Client: The target is bacterial nitrogen regulatory protein P-II.

Target sequence: MKLIVAIIQPHKLEEVKSELTKNEIYRLTVSDVQGYGQQKGKTEVFRGHEYQVNLLRKVRLEIAVNDEFVKPTVDAILKAAKTGDGKIGDGKIFITPLEDVIRIRTGERGSSAI

Starting binder: GLAEKFEPELEVAADYVEANVDNYKSQEELAHDAAHAAYDRYPGLTEGEVDWIQAFMIPFIARYRKERQ

Co-folded model of the target and the binder:
């Protein structure tokens, strides 16, 4: 069992969801997130105008899968989240082992609780 | 501030926005592509600096679209 976490561009979310569905990955959690960055004075001046600059929004996907689904999940994300042949800022995929998964409703544990 | 530090890069991104605003529905996609136009010209930018330029373009695009109304 693995937890797959992907950080992607917001405008790529629908393509990623579609590609995951094609690979029979239907369960994911989506969060709007912002990267750690400059928190000082968010107001900037450019060409004589003031702009409030917030941290860049990203989308965080969480996908818990059994081991046989790791490769198709990662491949689907790579295909859909990439800009052209790959650009700086397209994102990252983190793959971590899951010690256990527990379904809150039933107390079921392990692979069947995904 | 950071706008003064990255003024040349912001000028490239702003020029991209002004040339392309009618070709995009999504301000997020336009901001992304504008920041990458700056990166193409200034490839020494780090990922964090490109992200900041992209974030700056969001309110810039909003203002530019309002001014054209």
């Amino acid at each position: 069992m693995k937890l797959i976490v992907a950080i992607i561009q917001p405008h790529k979310l629908e393509e990623v969801k579609s590609e995951l569905t094609k690979n029979e990955i239907y369960r994911l959690t989506v969060s709007d997130v912002q990267g750690y960055g400059q928190q000082k004075g968010k107001t900037e001046v450019f060409r004589g105008h003031e702009y409030q600059v917030n941290l860049l929004r990203k989308v965080r996907l969480e996908i818990a899968v059994n081991d046989e689904f790791v490769k198709p999940t990662v491949d689907a994300i790579l295909k859909a989240a990439k800009t052209g042949d790959g650009k700086i800022g397209d994102g990252k995929i983190f793959i971590t082992p899951l010690e256990d998964v527990i379904r809150i409703r039933t107390g079921e544990r392990g692979s069947s609780a995904i | 501030g950071l706008a003064e530090k990255f003024e040349p890069e912001l000028e490239v991104a702003a020029d991209y926005v002004e040339a392309n605003v009618d070709n995009y529905k999504s301000q997020e996609e336009l901001a992304h592509d504008a920041a990458h136009a700056a990166y193409d010209r200034y490839p020494g930018l780090t990922e964090g600096e490109v992200d900041w330029i992209q974030a700056f373009m969001i309110p810039f695009i909003a203002r530019y679209r309002k001014e054209r109304q």

Consultant: Every structure and binding effect here is a computed estimate, presumably sensible but never measured.

Client: What does E to W at position 47 of the binder do?

Consultant: E47 rests against the target's loop residues I88 and G89. The mutant is expected to be a weaker binder, so the starting design remains the current lead. Tryptophan reaches the same residues, suggesting that its bulk finds nothing extra to cover.

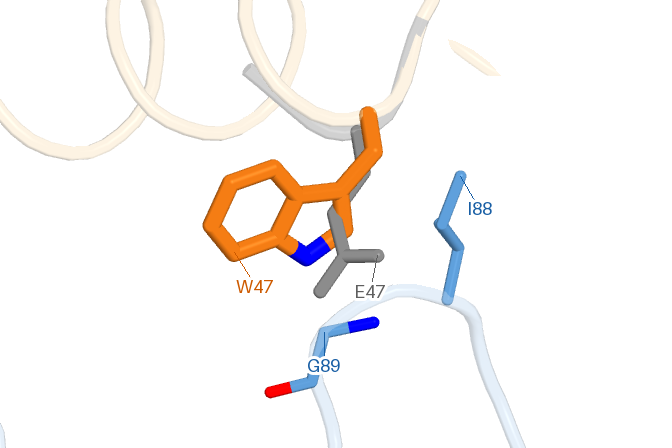
E to W at position 47 beside target I88 and G89, with the old side chain gray, the new one orange and target residues blue. In every panel, a dashed line is a polar contact in that particular model; the description keeps to bonds found in a majority of the models.

Client: How about N to Q at position 23, W to F at 52 and R to Q at 63?

Consultant: N23 has no lasting partner, W52 touches target E44 and V53, and R63 hydrogen-bonds to target H49 and lies against it and Y51. The predicted effect is neutral, and the mutations are dropped. F52 retains only V53 and Q63 only Y51, so the lost contacts seem dispensable.

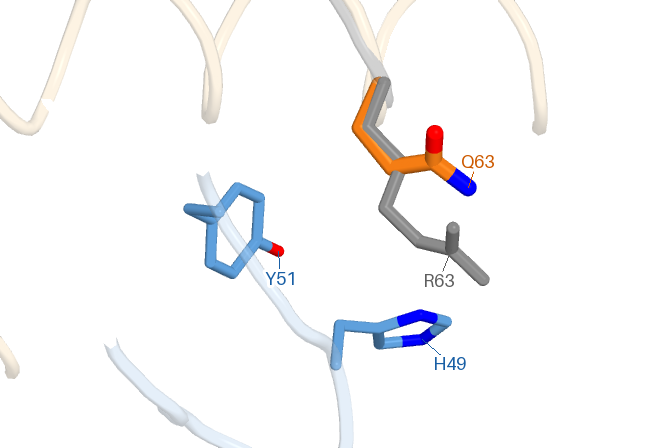
R to Q at position 63, with target H49 and Y51.

Client: And T to Y at position 46?

Consultant: T46, in a binder loop, just grazes target I88. Predicted binding is unchanged, so threonine stays. Even the larger ring only brushes I88.

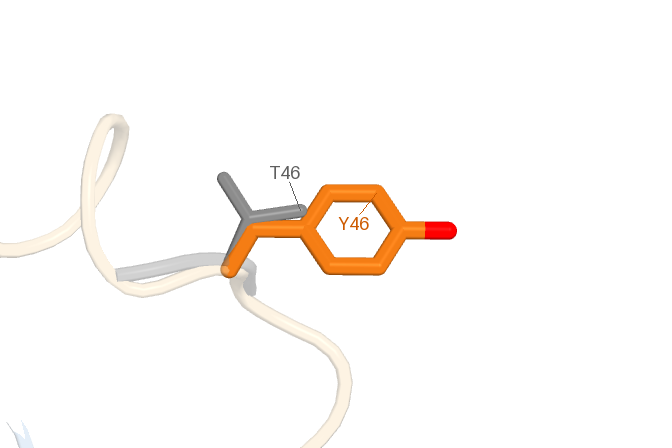
T to Y at position 46, with no target residue near enough to draw.

Client: What about Y to H at position 39, E to D at 49 and P to A at 59?

Consultant: Y39 in the second helix meets target I88. In the third, P59 meets target Y51, while E49 has no regular contact. This is a predicted gain, and the mutant becomes the current lead. The contacts stay the same and don't explain it. Alanine may steady the helix by restoring the backbone hydrogen bond that proline cannot donate, but no mutation can be credited alone.

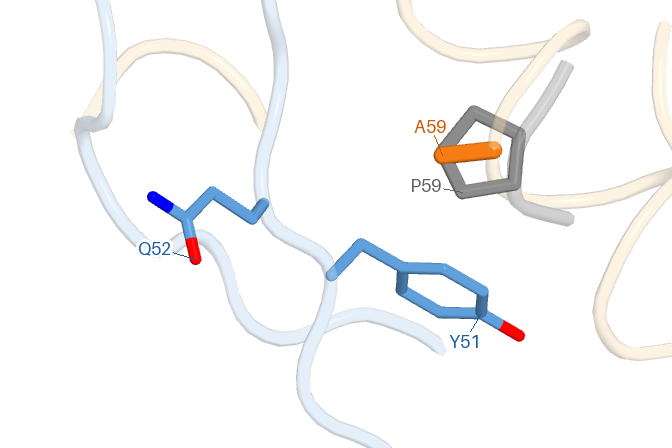
P to A at position 59, with target Y51 and Q52.

Client: What does N to Q at position 23 do by itself?

Consultant: N23, in the first helix, makes no consistent target contact. No change is predicted, and asparagine stays. Glutamine finds no partner either.

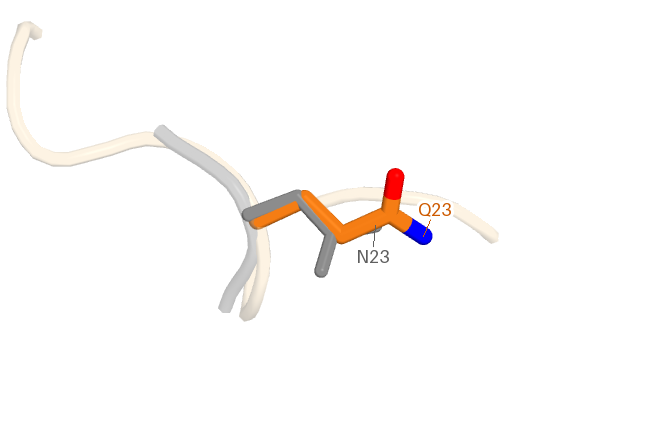
N to Q at position 23, with no target residue close by.

Client: Suppose we combine E to Y at position 28, H to Y at 39 and A to P at 59?

Consultant: E28 touches target P10 and forms a salt bridge with R57, while binder H39 and A59 meet target I88 and Y51. The predicted effect is negative, so the current lead stands. Y28 offers R57 only a hydrogen bond, and the reverted residues keep their partners. The lost charge pair or the returning proline could be responsible.

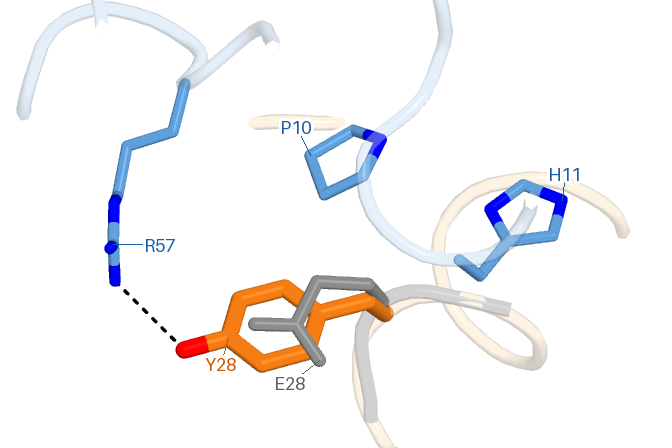
E to Y at position 28, with target P10, H11 and R57.

Client: And E to V at position 28, H to R at 32 and E to R at 47?

Consultant: E28 contacts target P10 and R57, H32 sits against target Q9, H11 and T83, and E47 against target I88 and G89. The mutant is expected to be a far weaker binder and is discarded. It cannot be placed reliably, so its contacts are unknown. Removing acids and adding arginines near the target's basic residues may cause repulsion.

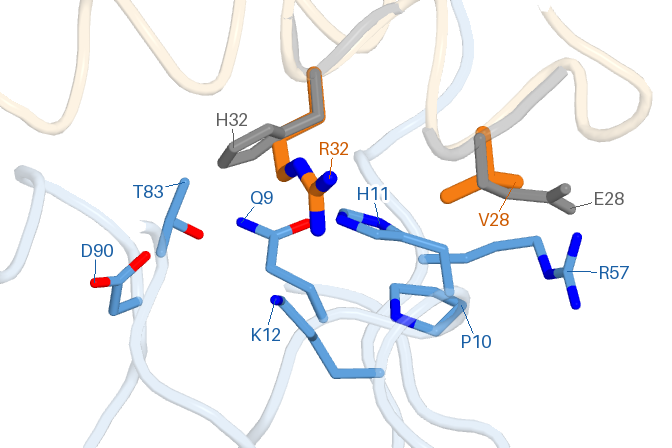
H to R at position 32 and E to V at 28, overlaid on the current lead's pose, with target Q9, P10, H11, R57 and T83.

Client: What of L to G at position 10, E to F at 11 and E to P at 67?

Consultant: L10 and E11 lie against target F46, E11 also pairs with target R47, and E67 skims target H49. The result is a predicted loss, and none is kept. G10 hardly reaches F46, F11 touches F46 and R47 without a salt bridge, and P67 has no stable contact. Besides these losses, glycine and proline may destabilize their helices.

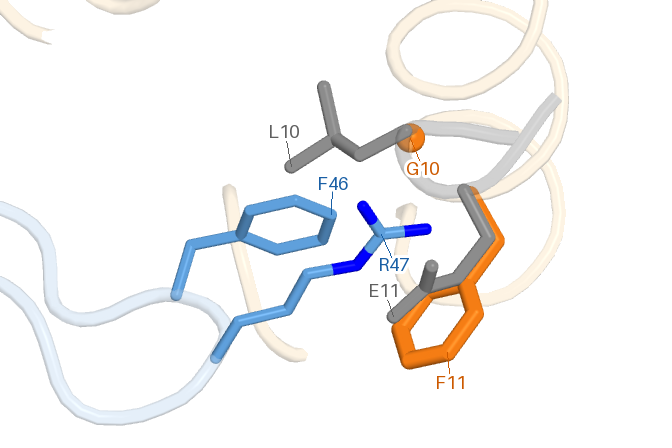
E to F at position 11 and L to G at 10, with target F46 and R47.

Client: How does E to K at position 47 fare?

Consultant: E47 leans on target I88 and G89. Binding is expected to be about the same, so glutamate stays. Lysine still touches I88. Negative charge seems unnecessary here, and a flexible chain may fit better than tryptophan's rigid rings.

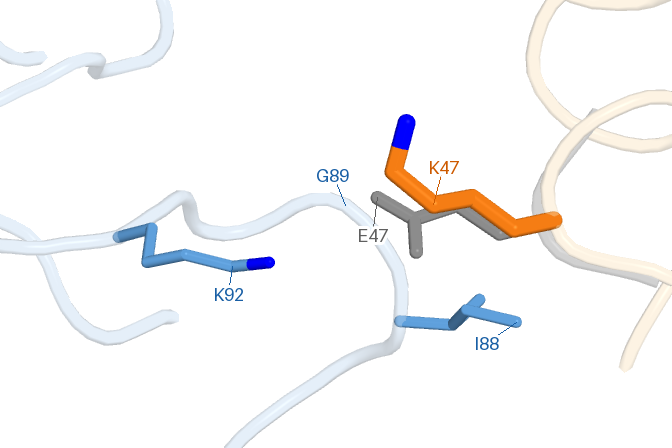
E to K at position 47, with target I88, G89 and K92.

Client: And L to K at position 2?

Consultant: L2 hydrogen-bonds through its backbone to target E44. The predicted effect is negligible, and leucine remains. Lysine makes the same bond, which needs no particular side chain.

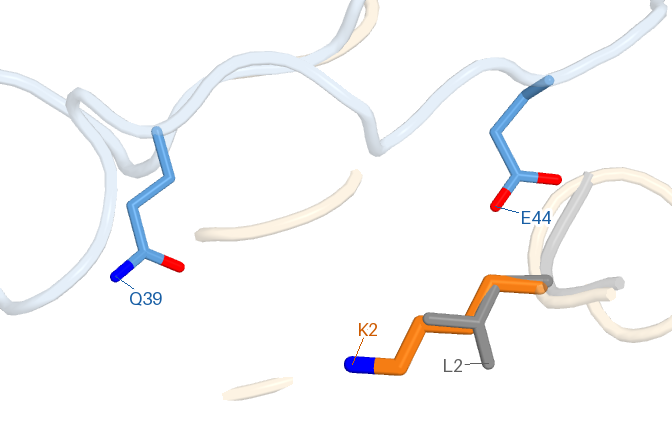
L to K at position 2, with target Q39 and E44.

Client: What happens with D to W at position 15?

Consultant: D15 forms a salt bridge with target R47. Neither gain nor loss is predicted, so aspartate stays. Tryptophan makes no lasting contact, but binder E11 and E18 probably suffice to hold R47.

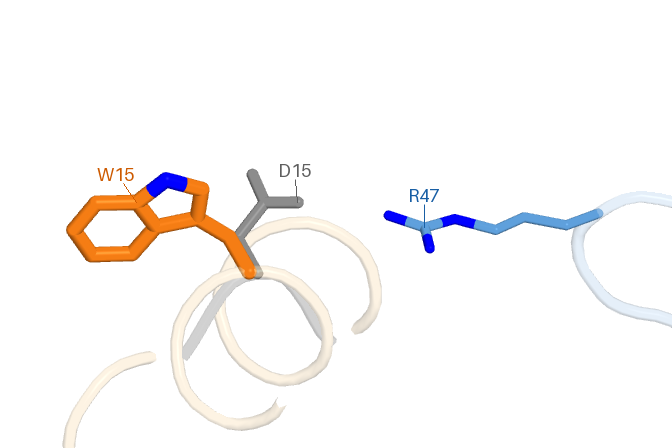
D to W at position 15, with target R47.

Client: And A to W at position 55?

Consultant: A55, in the third helix, sits against target L56. A weaker binder is expected, so alanine is retained. Tryptophan spreads across target P10, L55, L56 and R57, but touching more need not mean fitting better. It may crowd a spot where the helix approaches closely.

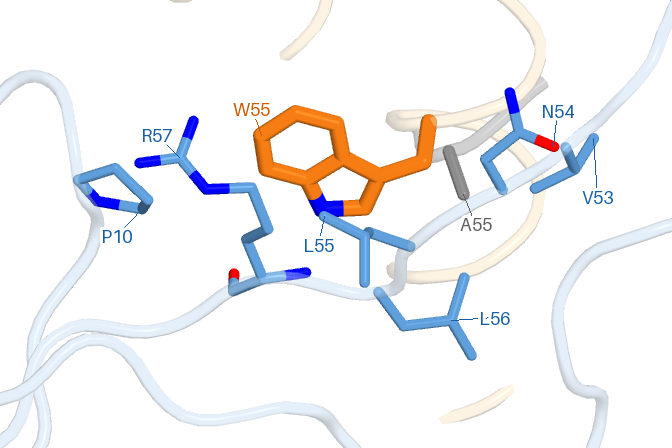
A to W at position 55, with target P10 and V53 through R57.

Client: What about E to R at position 28, H to L at 32 and F to Y at 56?

Consultant: E28 engages target P10 and R57, H32 meets target Q9, H11 and T83, and F56 nestles among target E44, F46, Y51 and V53. Together the mutations give a predicted loss and are set aside.

R28 touches target P10 and L56 and hydrogen-bonds to Q9 and the R57 backbone, but approaches the like-charged K58. L32 only grazes target Q9 and H11. Y56 keeps its neighbors and adds a hydrogen bond to the target's E44 backbone. Elsewhere, binder E47, W52 and Q54 lose their links to target G89, V53 and Q9, respectively. Repulsion and looser packing may outweigh the new bonds.

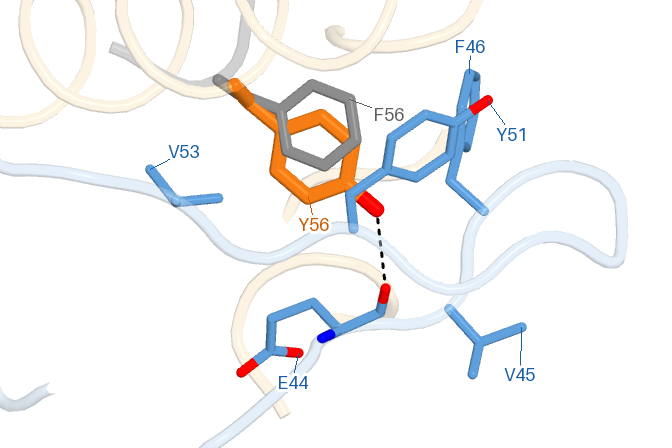
F to Y at position 56, with target E44, V45, F46, Y51 and V53.

Client: How about H to N at position 36?

Consultant: H36, in the second helix, lies against target K87 and hydrogen-bonds to the I88 backbone. The predicted effect is positive, making this the current lead. Asparagine keeps both interactions. Binder H32 now also bonds to that backbone and D33 pairs with target K87, although H32 leaves target T83 and E47 leaves target G89. The smaller side chain may let the helix settle better against the loop.

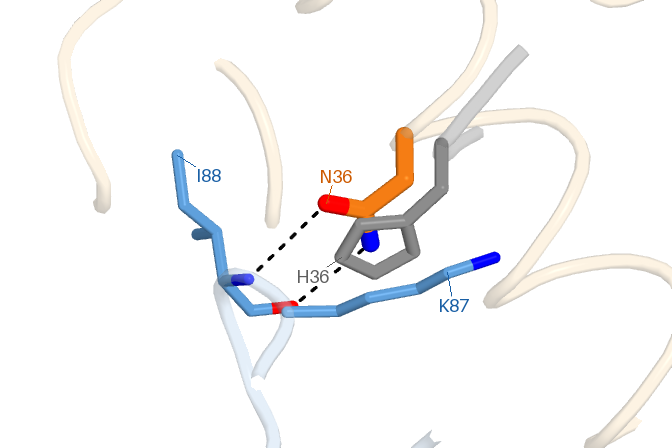
H to N at position 36, with target K87 and I88.

Client: And R to T at position 63?

Consultant: R63 touches target H49 and Y51, hydrogen-bonding to the histidine. Predicted binding holds level, and arginine stays. Threonine keeps only Y51, again suggesting that H49 contributes little.

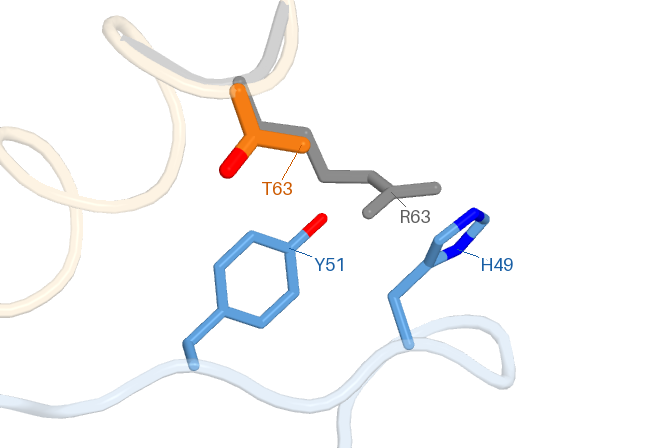
R to T at position 63, with target H49 and Y51.

Client: What if it is R to L at position 63?

Consultant: Arginine's partners are still target H49 and Y51. No real difference is predicted, so the current lead stands. Leucine covers both rings without the hydrogen bond, which appears optional.

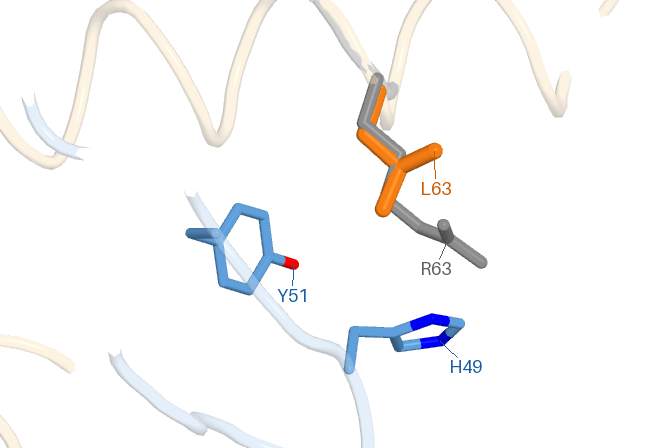
R to L at position 63, with target H49 and Y51.

Client: What does W to Y at position 52 do?

Consultant: In the current lead, W52 contacts target Q38, E44 and V53. The mutant is expected to bind similarly and is not adopted. Tyrosine keeps only V53, and binder L2 loses its backbone bond to target E44. As with phenylalanine, a smaller ring on V53 seems enough.

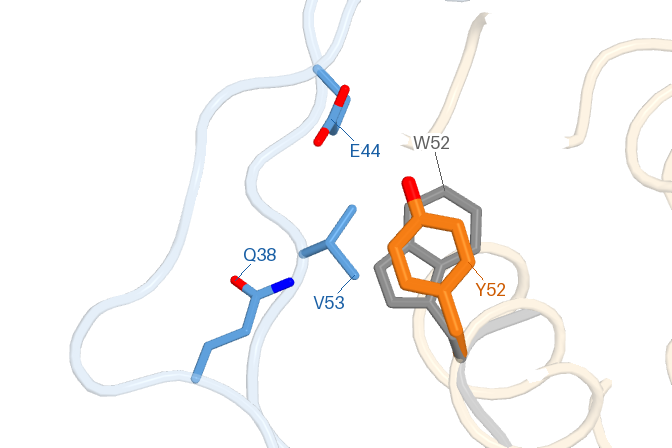
W to Y at position 52, with target Q38, E44 and V53.

Client: And H to Y at position 32?

Consultant: H32 rests on target Q9 and H11 and hydrogen-bonds to the I88 backbone. This mutant is expected to be a stronger binder and becomes the current lead. Tyrosine contacts target Q9, H11, T83 and G89, and hydrogen-bonds to the G89 and D90 backbones and the D90 side chain. Its longer, hydroxyl-tipped ring probably reaches loop atoms that histidine cannot.

Meanwhile, binder E28 regains target P10, and binder D40 and E47 form salt bridges with target K87 and K92. Binder D33 gives up its bridge to K87, and N36 its bond to I88.

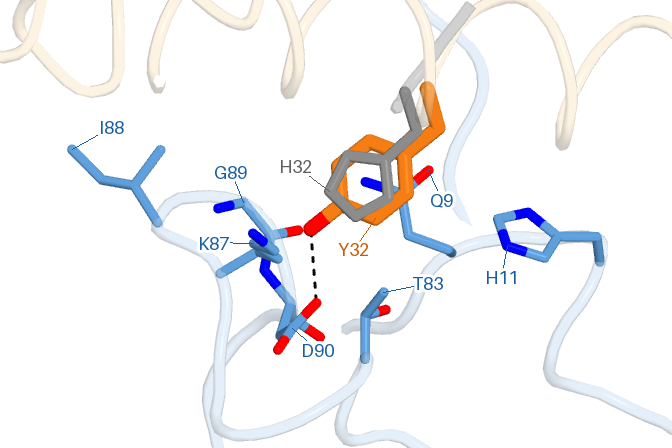
H to Y at position 32, with target Q9, H11, T83 and K87 through D90.

Client: Which design is best overall?

Consultant: That one, which is expected to be a far stronger binder than the start. It carries H to Y at position 32, H to N at 36, Y to H at 39, E to D at 49 and P to A at 59.

Final sequence: GLAEKFEPELEVAADYVEANVDNYKSQEELAYDAANAAHDRYPGLTEGDVDWIQAFMIAFIARYRKERQ

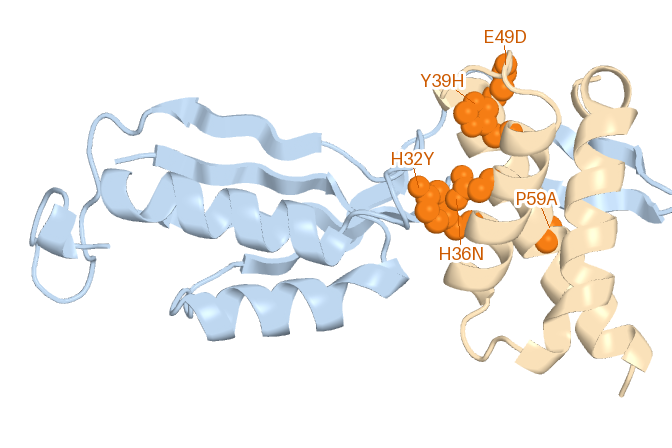
The final complex, with the target pale blue, the binder pale orange and side chains that differ from the start as orange spheres.

Client: So what does this target want from a binder?

Consultant: The predictions favor tyrosine at binder position 32 and a compact polar asparagine at 36, facing the target's K87 to D90 loop. Each gives a predicted gain alone, whereas H39, D49 and A59 are supported only as a group.

In the modelled interface, hydrophobic binder residues L10, A14, F56 and F60 surround target F46, with F56 and F60 also covering Y51, and an aromatic ring at binder position 52 meets target V53. Binder acids match target bases: E11, D15 and E18 with R47, E28 with R57, D51 with K58, and D40 with K87. Most of these contacts are not tested singly, and positions 2, 15, 23, 46 and 63 tolerate the mutations tried.

The predictions disfavor tryptophan at 47 or 55. Judging from combined mutations, they also argue against glycine or proline within the helices, and against giving up the acid at 28 beside the target's R57 and K58.